Mutations in a minibinder against a bacterial nucleotidyltransferase domain protein

The target is a bacterial polymerase beta nucleotidyltransferase domain-containing protein.

Target sequence: MDKILEEDLKNLKELLEKYKKEKKVLLAYLFGSCAERKTHKRSDIDIAIYLTGSEKEKLQILENLLMCSKKKLDILRLDDEDESPFIIQKALKGIPLIEPDEEILYKLWDRVLHETEHIRLKRNIYLDLNE

Starting binder sequence: PSPEEVAAKIDAVVREIAAEFGLTPRAFRRLRRRMAIAALKFVVMAARGPYSPVPDLEDLLDNAGINAKSRKAQRFIARLESLFEEYFVARMNQ

All structures and binding outcomes described here are computational predictions, and none comes from a laboratory assay.

Can R34Q/I37V/R48E, applied to the starting binder, be regarded as beneficial for engaging the target?

Result: No, it is predicted to be detrimental, and the starting binder remains the working design. Originally, binder Arg34 forms a salt bridge with target Glu83, Ile37 rests against target Leu62 and Arg77, and Arg48 hydrogen-bonds to the target backbone at Leu66 and Ser69. The mutant docks differently, with Gln34 at target Glu102, Val37 at target Leu105 and Tyr106, and Glu48 at target Gln89 and Lys93.

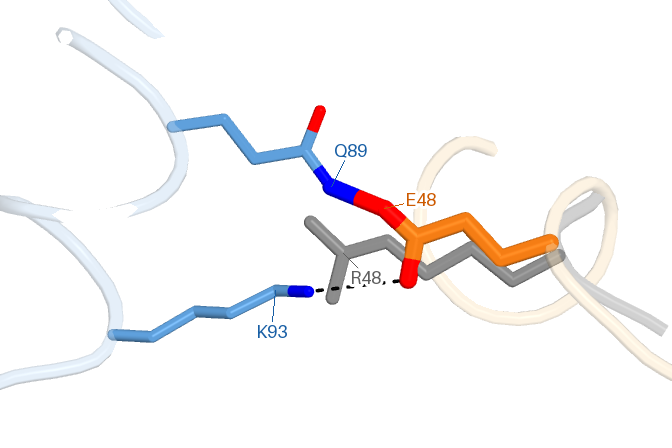
R48E beside target Gln89 and Lys93, with the old binder laid onto the new pose, the old side chain gray, the new one orange and target residues blue. Here and below, any dashes link polar atoms that lie close in one sampled model; the text follows the consensus of the predictions, so the two can differ.

Is the R29H/R33A/R91K design predicted to improve on the working design?

Result: No, it is a large predicted step backward. In the working design, binder Arg29 pairs with target Asp82, Arg33 with target Asp80 and Asp82, and Arg91 with target Glu63. The mutant cannot be placed reliably on the target, plausibly because histidine and alanine offer the aspartates little or no positive charge.

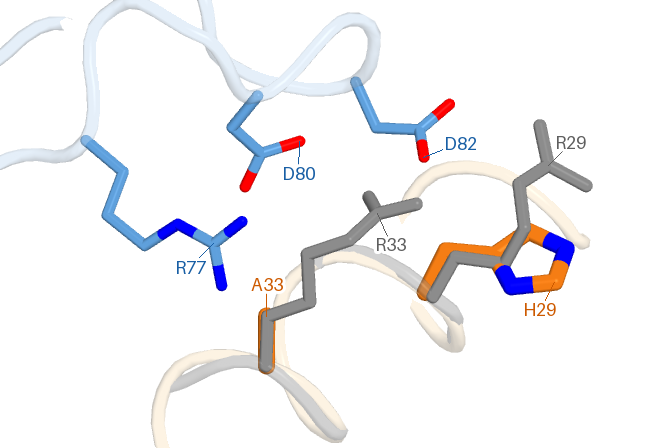
R33A and R29H laid onto the earlier pose, near target Arg77, Asp80 and Asp82.

True or false: L40N/R48H weakens binding to the target.

Result: True, predicted binding becomes weaker. Binder Leu40 had nestled against target Leu59 and Glu63, while Arg48 reached the target backbone. No dependable complex emerges, but polar asparagine may suit the leucine's site poorly, and histidine may be too short to replace the arginine.

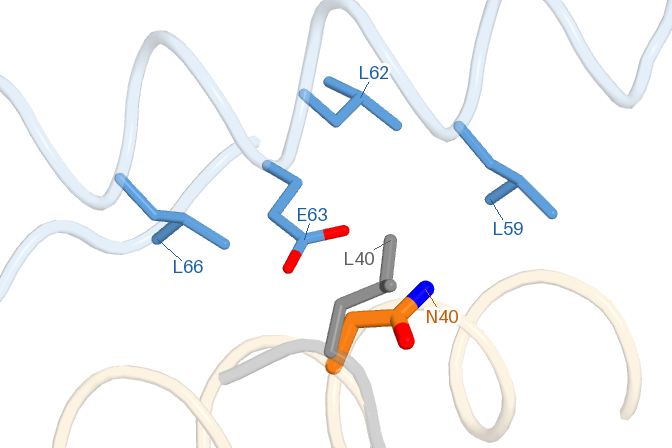
L40N with target Leu59, Leu62, Glu63 and Leu66.

In which direction does R33Y/R48I/R91F shift affinity for the target?

Result: Downward; predicted affinity drops sharply. The binder gives up the arginines that bridged to target Asp80, Asp82 and Glu63, and the Ile48 side chain cannot hydrogen-bond to the target backbone. Uncharged, largely hydrophobic replacements seem ill suited to these polar partners, although where the mutant sits is uncertain.

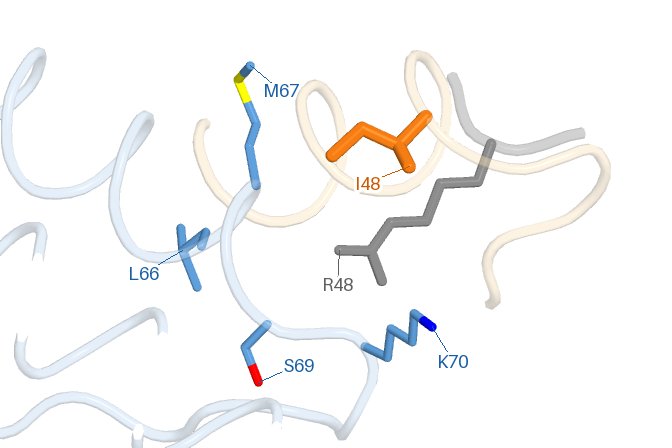
R48I laid onto the earlier pose, near target Leu66, Met67, Ser69 and Lys70.

What would you expect if R26K/R71K/R91E were applied to the binder?

Result: Expect much weaker binding. Binder Arg26 had hydrogen-bonded to the backbone of target Asp82 and Glu83 while pairing with target Glu115, whereas binder Arg71 had no lasting contact. The mutant's placement is unresolved. Lysine may not reproduce arginine's branched hydrogen bonding, and binder Glu91 would face a like charge in target Glu63.

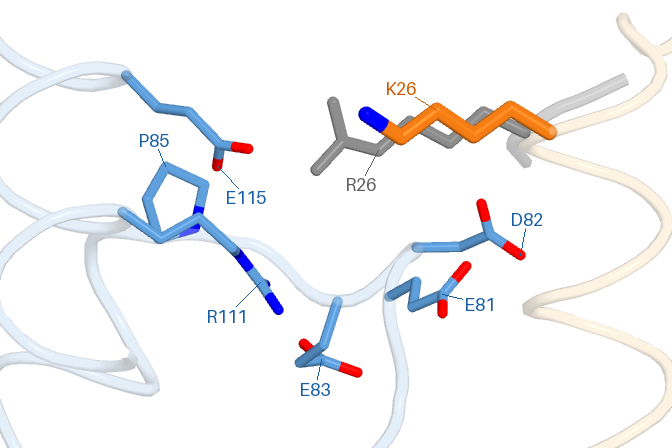
R26K with target Asp82, Glu83, Arg111 and Glu115.

How does R34K/V44F/R91N look for binding?

Result: Poor; predicted binding deteriorates greatly, and no trustworthy docking is found. Binder Val44 had fitted against target Leu66 and Met67, where phenylalanine may be too bulky, and Asn91 lacks the charge to bridge to target Glu63. R34K keeps the positive charge that faced target Glu83, but the separate effects cannot be untangled here.

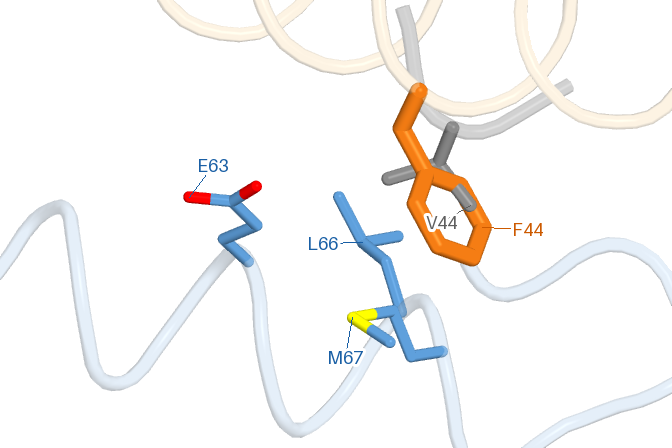
V44F with target Glu63, Leu66 and Met67.

Can R30K/V44A be regarded as beneficial for engaging the target?

Result: No, it is predicted to be strongly detrimental. Binder Arg30 had lain against target Asp82 and Glu83, hydrogen-bonding to the Asp82 backbone. Lysine may fit that loop less well, and Ala44 would cover less of target Leu66 and Met67 than valine does. Without a reliable structure, both explanations are tentative.

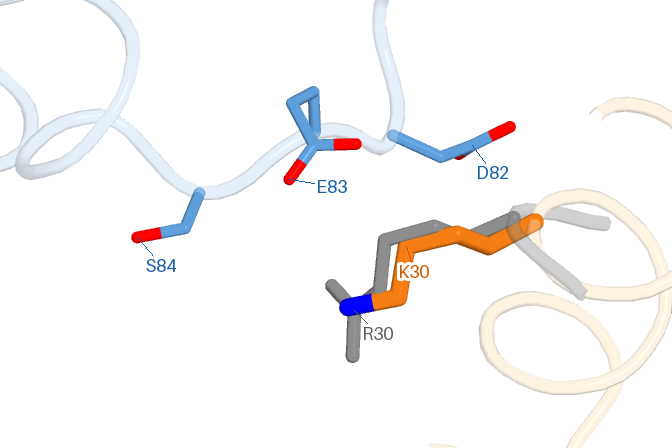
R30K with target Asp82, Glu83 and Ser84.

Would the R33N/R48Q design be an improvement on the working design?

Result: No, it is predicted to be a major step backward, with no settled position on the target. Both new side chains are polar but neutral and shorter than arginine. Binder Asn33 cannot form salt bridges with target Asp80 and Asp82, and Gln48 may hold the target backbone less well, suggesting that polarity alone is insufficient.

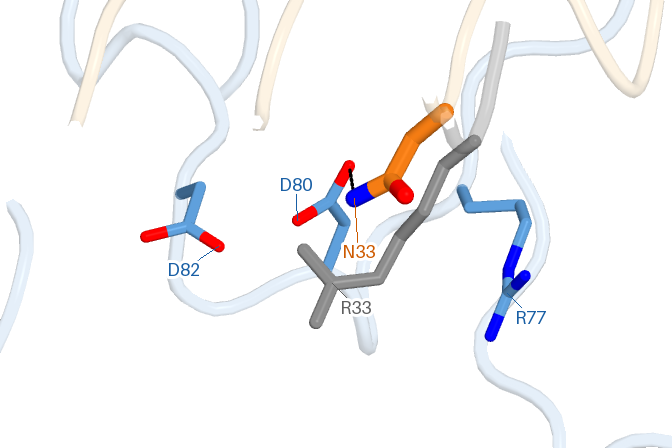
R33N with target Arg77, Asp80 and Asp82.

True or false: K41S/R48K weakens binding to the target.

Result: False, predicted binding becomes much stronger, and this is now the working design. Binder Ser41 still touches target Leu66 but loses the salt bridge that Lys41 made with target Asp74. Binder Lys48 bonds to the target backbone at Ser69 and Lys70 instead of Leu66 and Ser69.

Target Lys72 also acquires partners: binder Met45 and Tyr51 pack against it, and binder Asp56 forms a salt bridge with it. Removing a long, positive side chain at position 41 may make room for this target lysine, though neither mutation is tested alone.

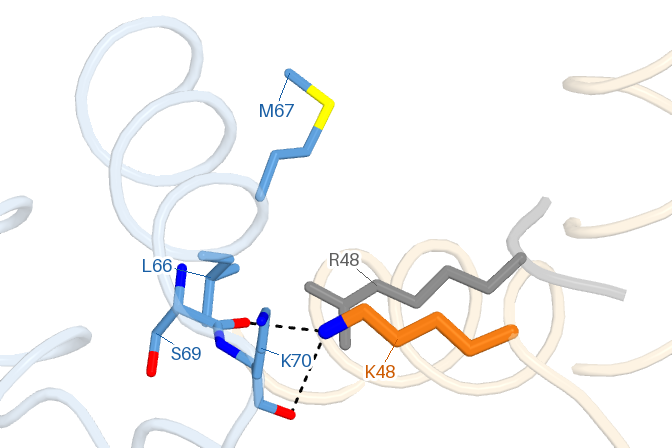
R48K with target Leu66, Met67, Ser69 and Lys70.

In which direction does P55E/S82D shift affinity?

Result: Neither; predicted affinity is about the same, and the working design is retained. Binder positions 55 and 82, in helices 3 and 4, make no persistent target contact before or after mutation, which probably explains why the added negative charges matter little.

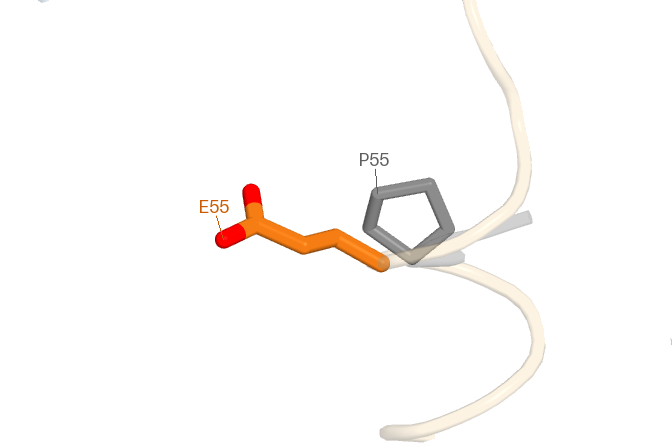
P55E, with no target residue near enough to be drawn.

What would you expect from applying R30D/R34H?

Result: Expect far weaker binding. Binder Arg30 and Arg34 had met the target's acidic loop at Asp82 and Glu83. The mutant has no convincing bound arrangement, perhaps because the loop repels Asp30 and the mostly neutral His34 cannot sustain the salt bridge.

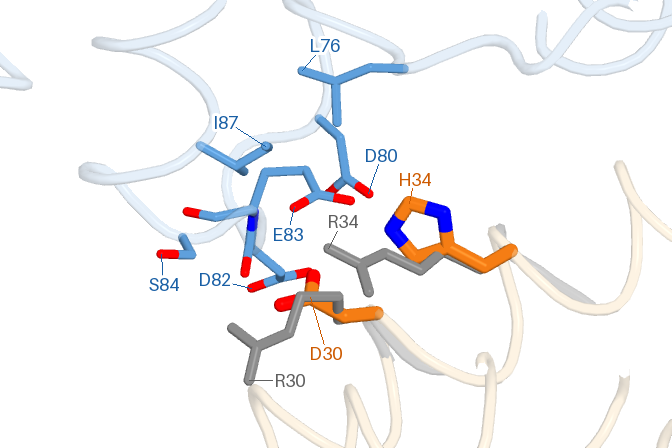
R30D and R34H laid onto the earlier pose, near target Asp80, Asp82, Glu83 and Ser84.

How does S41Y/V44A/Y51M look for binding?

Result: Poor; computed binding deteriorates severely. In the working design, binder Ser41 and Val44 lie against target Leu66, and Tyr51, in a binder loop, against target Lys72. Tyrosine at 41 could crowd this region while the other replacements reduce packing, but the complex is too uncertain to confirm that.

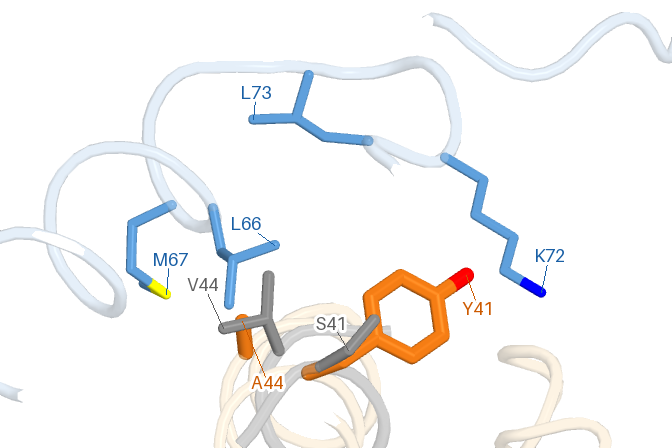
S41Y and V44A with target Leu66, Met67, Lys72 and Leu73.

Can R30H/I37M/S41F be regarded as beneficial?

Result: No, it is predicted to be highly detrimental. Binder His30 trades a backbone hydrogen bond at target Asp82 for a bond to Glu83, Met37 keeps the isoleucine's partners, and Phe41 meets target Lys72 instead of Leu66.

Binder Leu40 gains packing and Lys48 shifts a backbone bond from target Lys70 to Leu66, but binder Arg34 loses its bridge to target Glu83 and Tyr51 loses its hold on target Lys72. The new side chains appear to disturb their neighbors' fit.

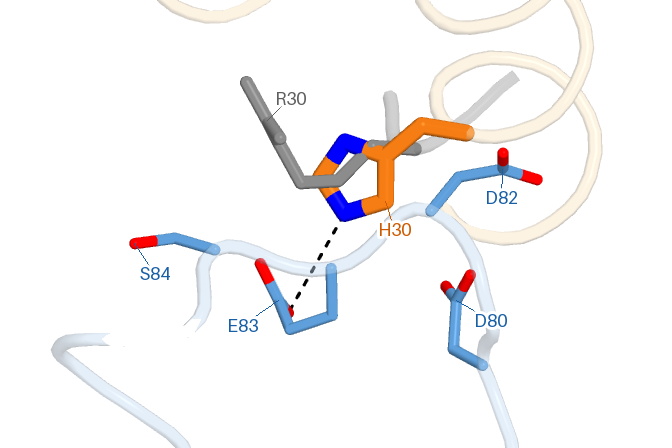
R30H with target Asp80, Asp82, Glu83 and Ser84.

Is the R29H/R34I/D56Y design predicted to improve on the working design?

Result: No, the prediction is a large step backward. Each mutation removes a salt bridge. Binder His29 only grazes target Asp82, Ile34 no longer engages target Glu83, and Tyr56 merely leans on target Lys72. Binder Arg30 also loses its hydrogen bond to the target backbone. Together, these changes suggest that charge pairing matters at this interface.

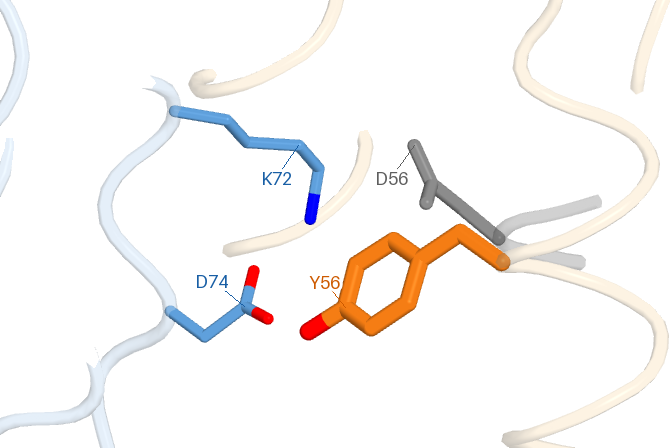
D56Y with target Lys72 and Asp74.

True or false: R30L/R34K/P55E weakens binding to the target.

Result: False, predicted binding becomes stronger, and all three mutations enter the working design. Binder Leu30 still packs against target Asp82 and Glu83, though without the arginine's backbone hydrogen bond. Binder Lys34 preserves the salt bridge to target Glu83, and Glu55 has no regular target partner. That hydrogen bond appears dispensable here, but the contacts do not explain the gain.

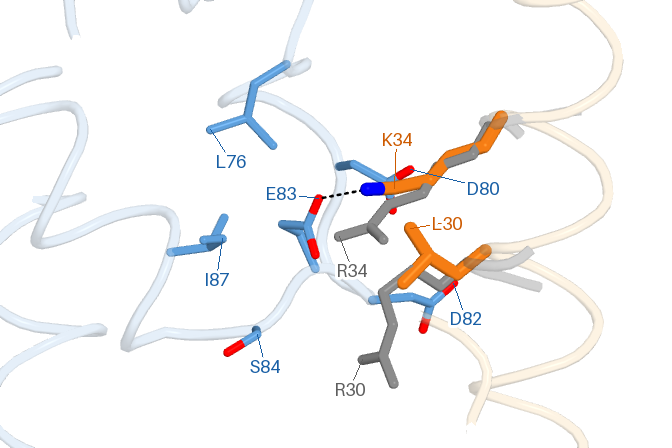
R30L and R34K with target Asp80, Asp82, Glu83 and Ser84.

Which way does R26H/K34N shift affinity?

Result: Downward; predicted affinity falls steeply. Binder His26 still touches and hydrogen-bonds to target Asp82, but lacks the arginine's links to target Glu115 and the Glu83 backbone. Binder Asn34 gives up the salt bridge to target Glu83. Loss of both reach and positive charge is a likely cause.

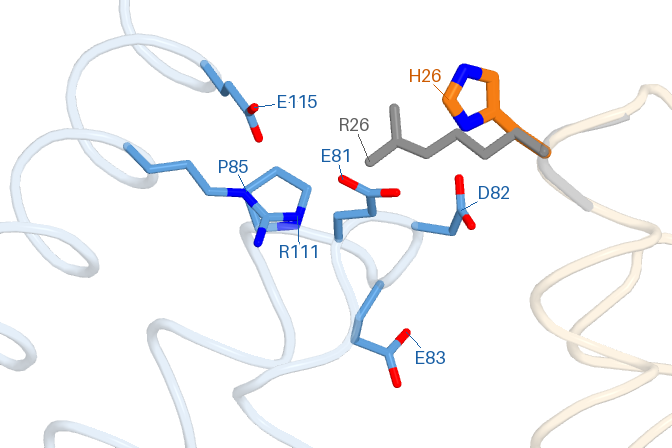
R26H with target Asp82, Glu83, Arg111 and Glu115.

What would you expect if K48R/L61I were applied?

Result: Expect roughly unchanged binding, so the working design stays. Binder Arg48 keeps the lysine's bonds to the target backbone at Ser69 and Lys70 and also reaches that of Met67, while binder position 61 remains out of contact. Either long, positive hydrogen-bond donor seems to serve at position 48.

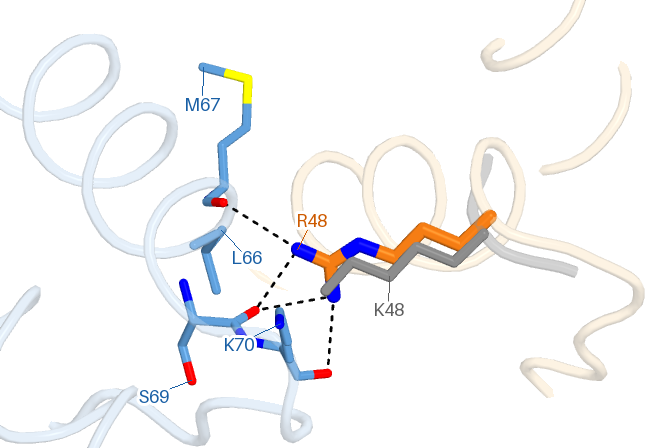
K48R with target Leu66, Met67, Ser69 and Lys70.

How does R26V/L40A/M45G look for binding?

Result: Poor; predicted binding is far weaker. Binder Val26 retains only packing against target Asp82, Ala40 just brushes target Leu59 and Leu66, and Gly45 loses contact with target Lys72. Binder Lys48 also lets go of the target Lys70 backbone. The smaller residues probably remove support all along helix 2, and glycine may destabilize the helix itself.

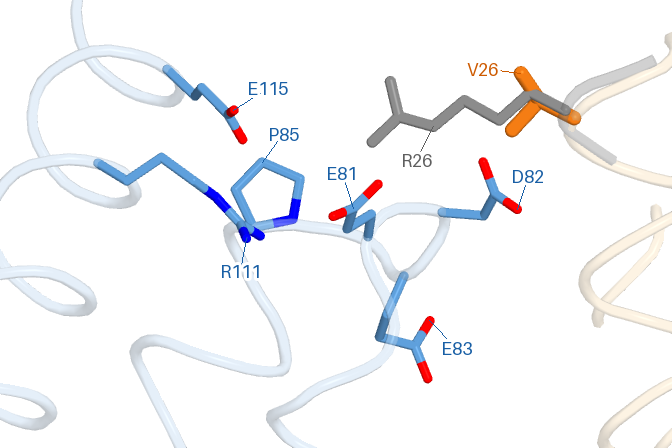
R26V with target Asp82, Glu83, Arg111 and Glu115.

Can A39L/A64F/R91K be regarded as beneficial?

Result: No, it is predicted to be inconsequential and is not carried forward. Binder positions 39 and 64 have no consistent target contact in either design. Binder Lys91 loses the arginine's salt bridge to target Glu63, which suggests that this bridge is not essential in the working design.

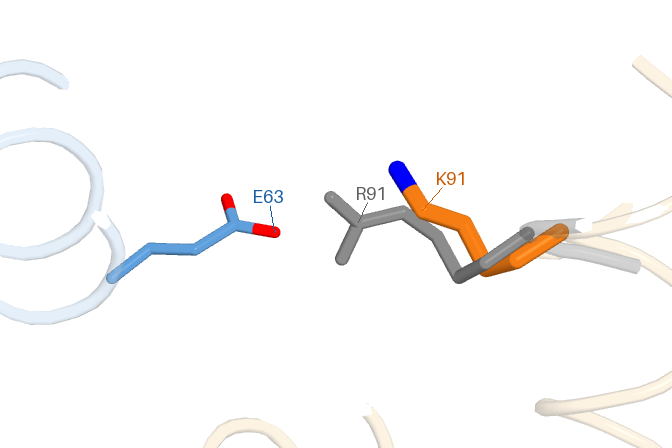
R91K with target Glu63.

The best design overall carries R30L/R34K/K41S/R48K/P55E. It is predicted to bind far better than the starting binder, and its interface is modelled with confidence.

Final binder sequence: PSPEEVAAKIDAVVREIAAEFGLTPRAFRLLRRKMAIAALSFVVMAAKGPYSPVEDLEDLLDNAGINAKSRKAQRFIARLESLFEEYFVARMNQ

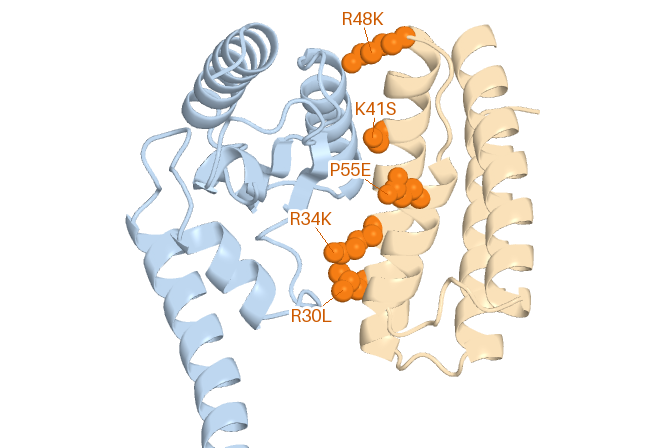
The whole final complex, with the target pale blue, the binder pale orange and side chains that differ from the start as orange spheres.

For this target, the predictions favor a binder whose helix 2 presents positive charge to the acidic loop of Asp80, Asp82 and Glu83. Binder Arg26, Arg29 and Arg33, with lysine or arginine at 34, supply it, and Arg26 also reaches target Glu115. Binder position 30 can pack against the loop with leucine, whereas designs containing aspartate, histidine or lysine there rank poorly.

Farther along, the predictions favor medium-sized hydrophobic residues, binder Ile37, Leu40 and Val44, against the target helix bearing Leu59, Leu62, Leu66 and Met67. They also favor a small serine at binder position 41, with binder Met45, Tyr51 and Asp56 gathered around target Lys72, and lysine or arginine at 48 to bond to the target backbone. Binder Arg91 appears less important.

Because the mutations come in groups, these preferences are inferences. On that basis, the predictions favor avoiding loss of the salt bridges to the acidic loop, aromatic residues at binder positions 41 and 44, shrinkage at 40, 44 and 45, and neutral or acidic side chains at 48.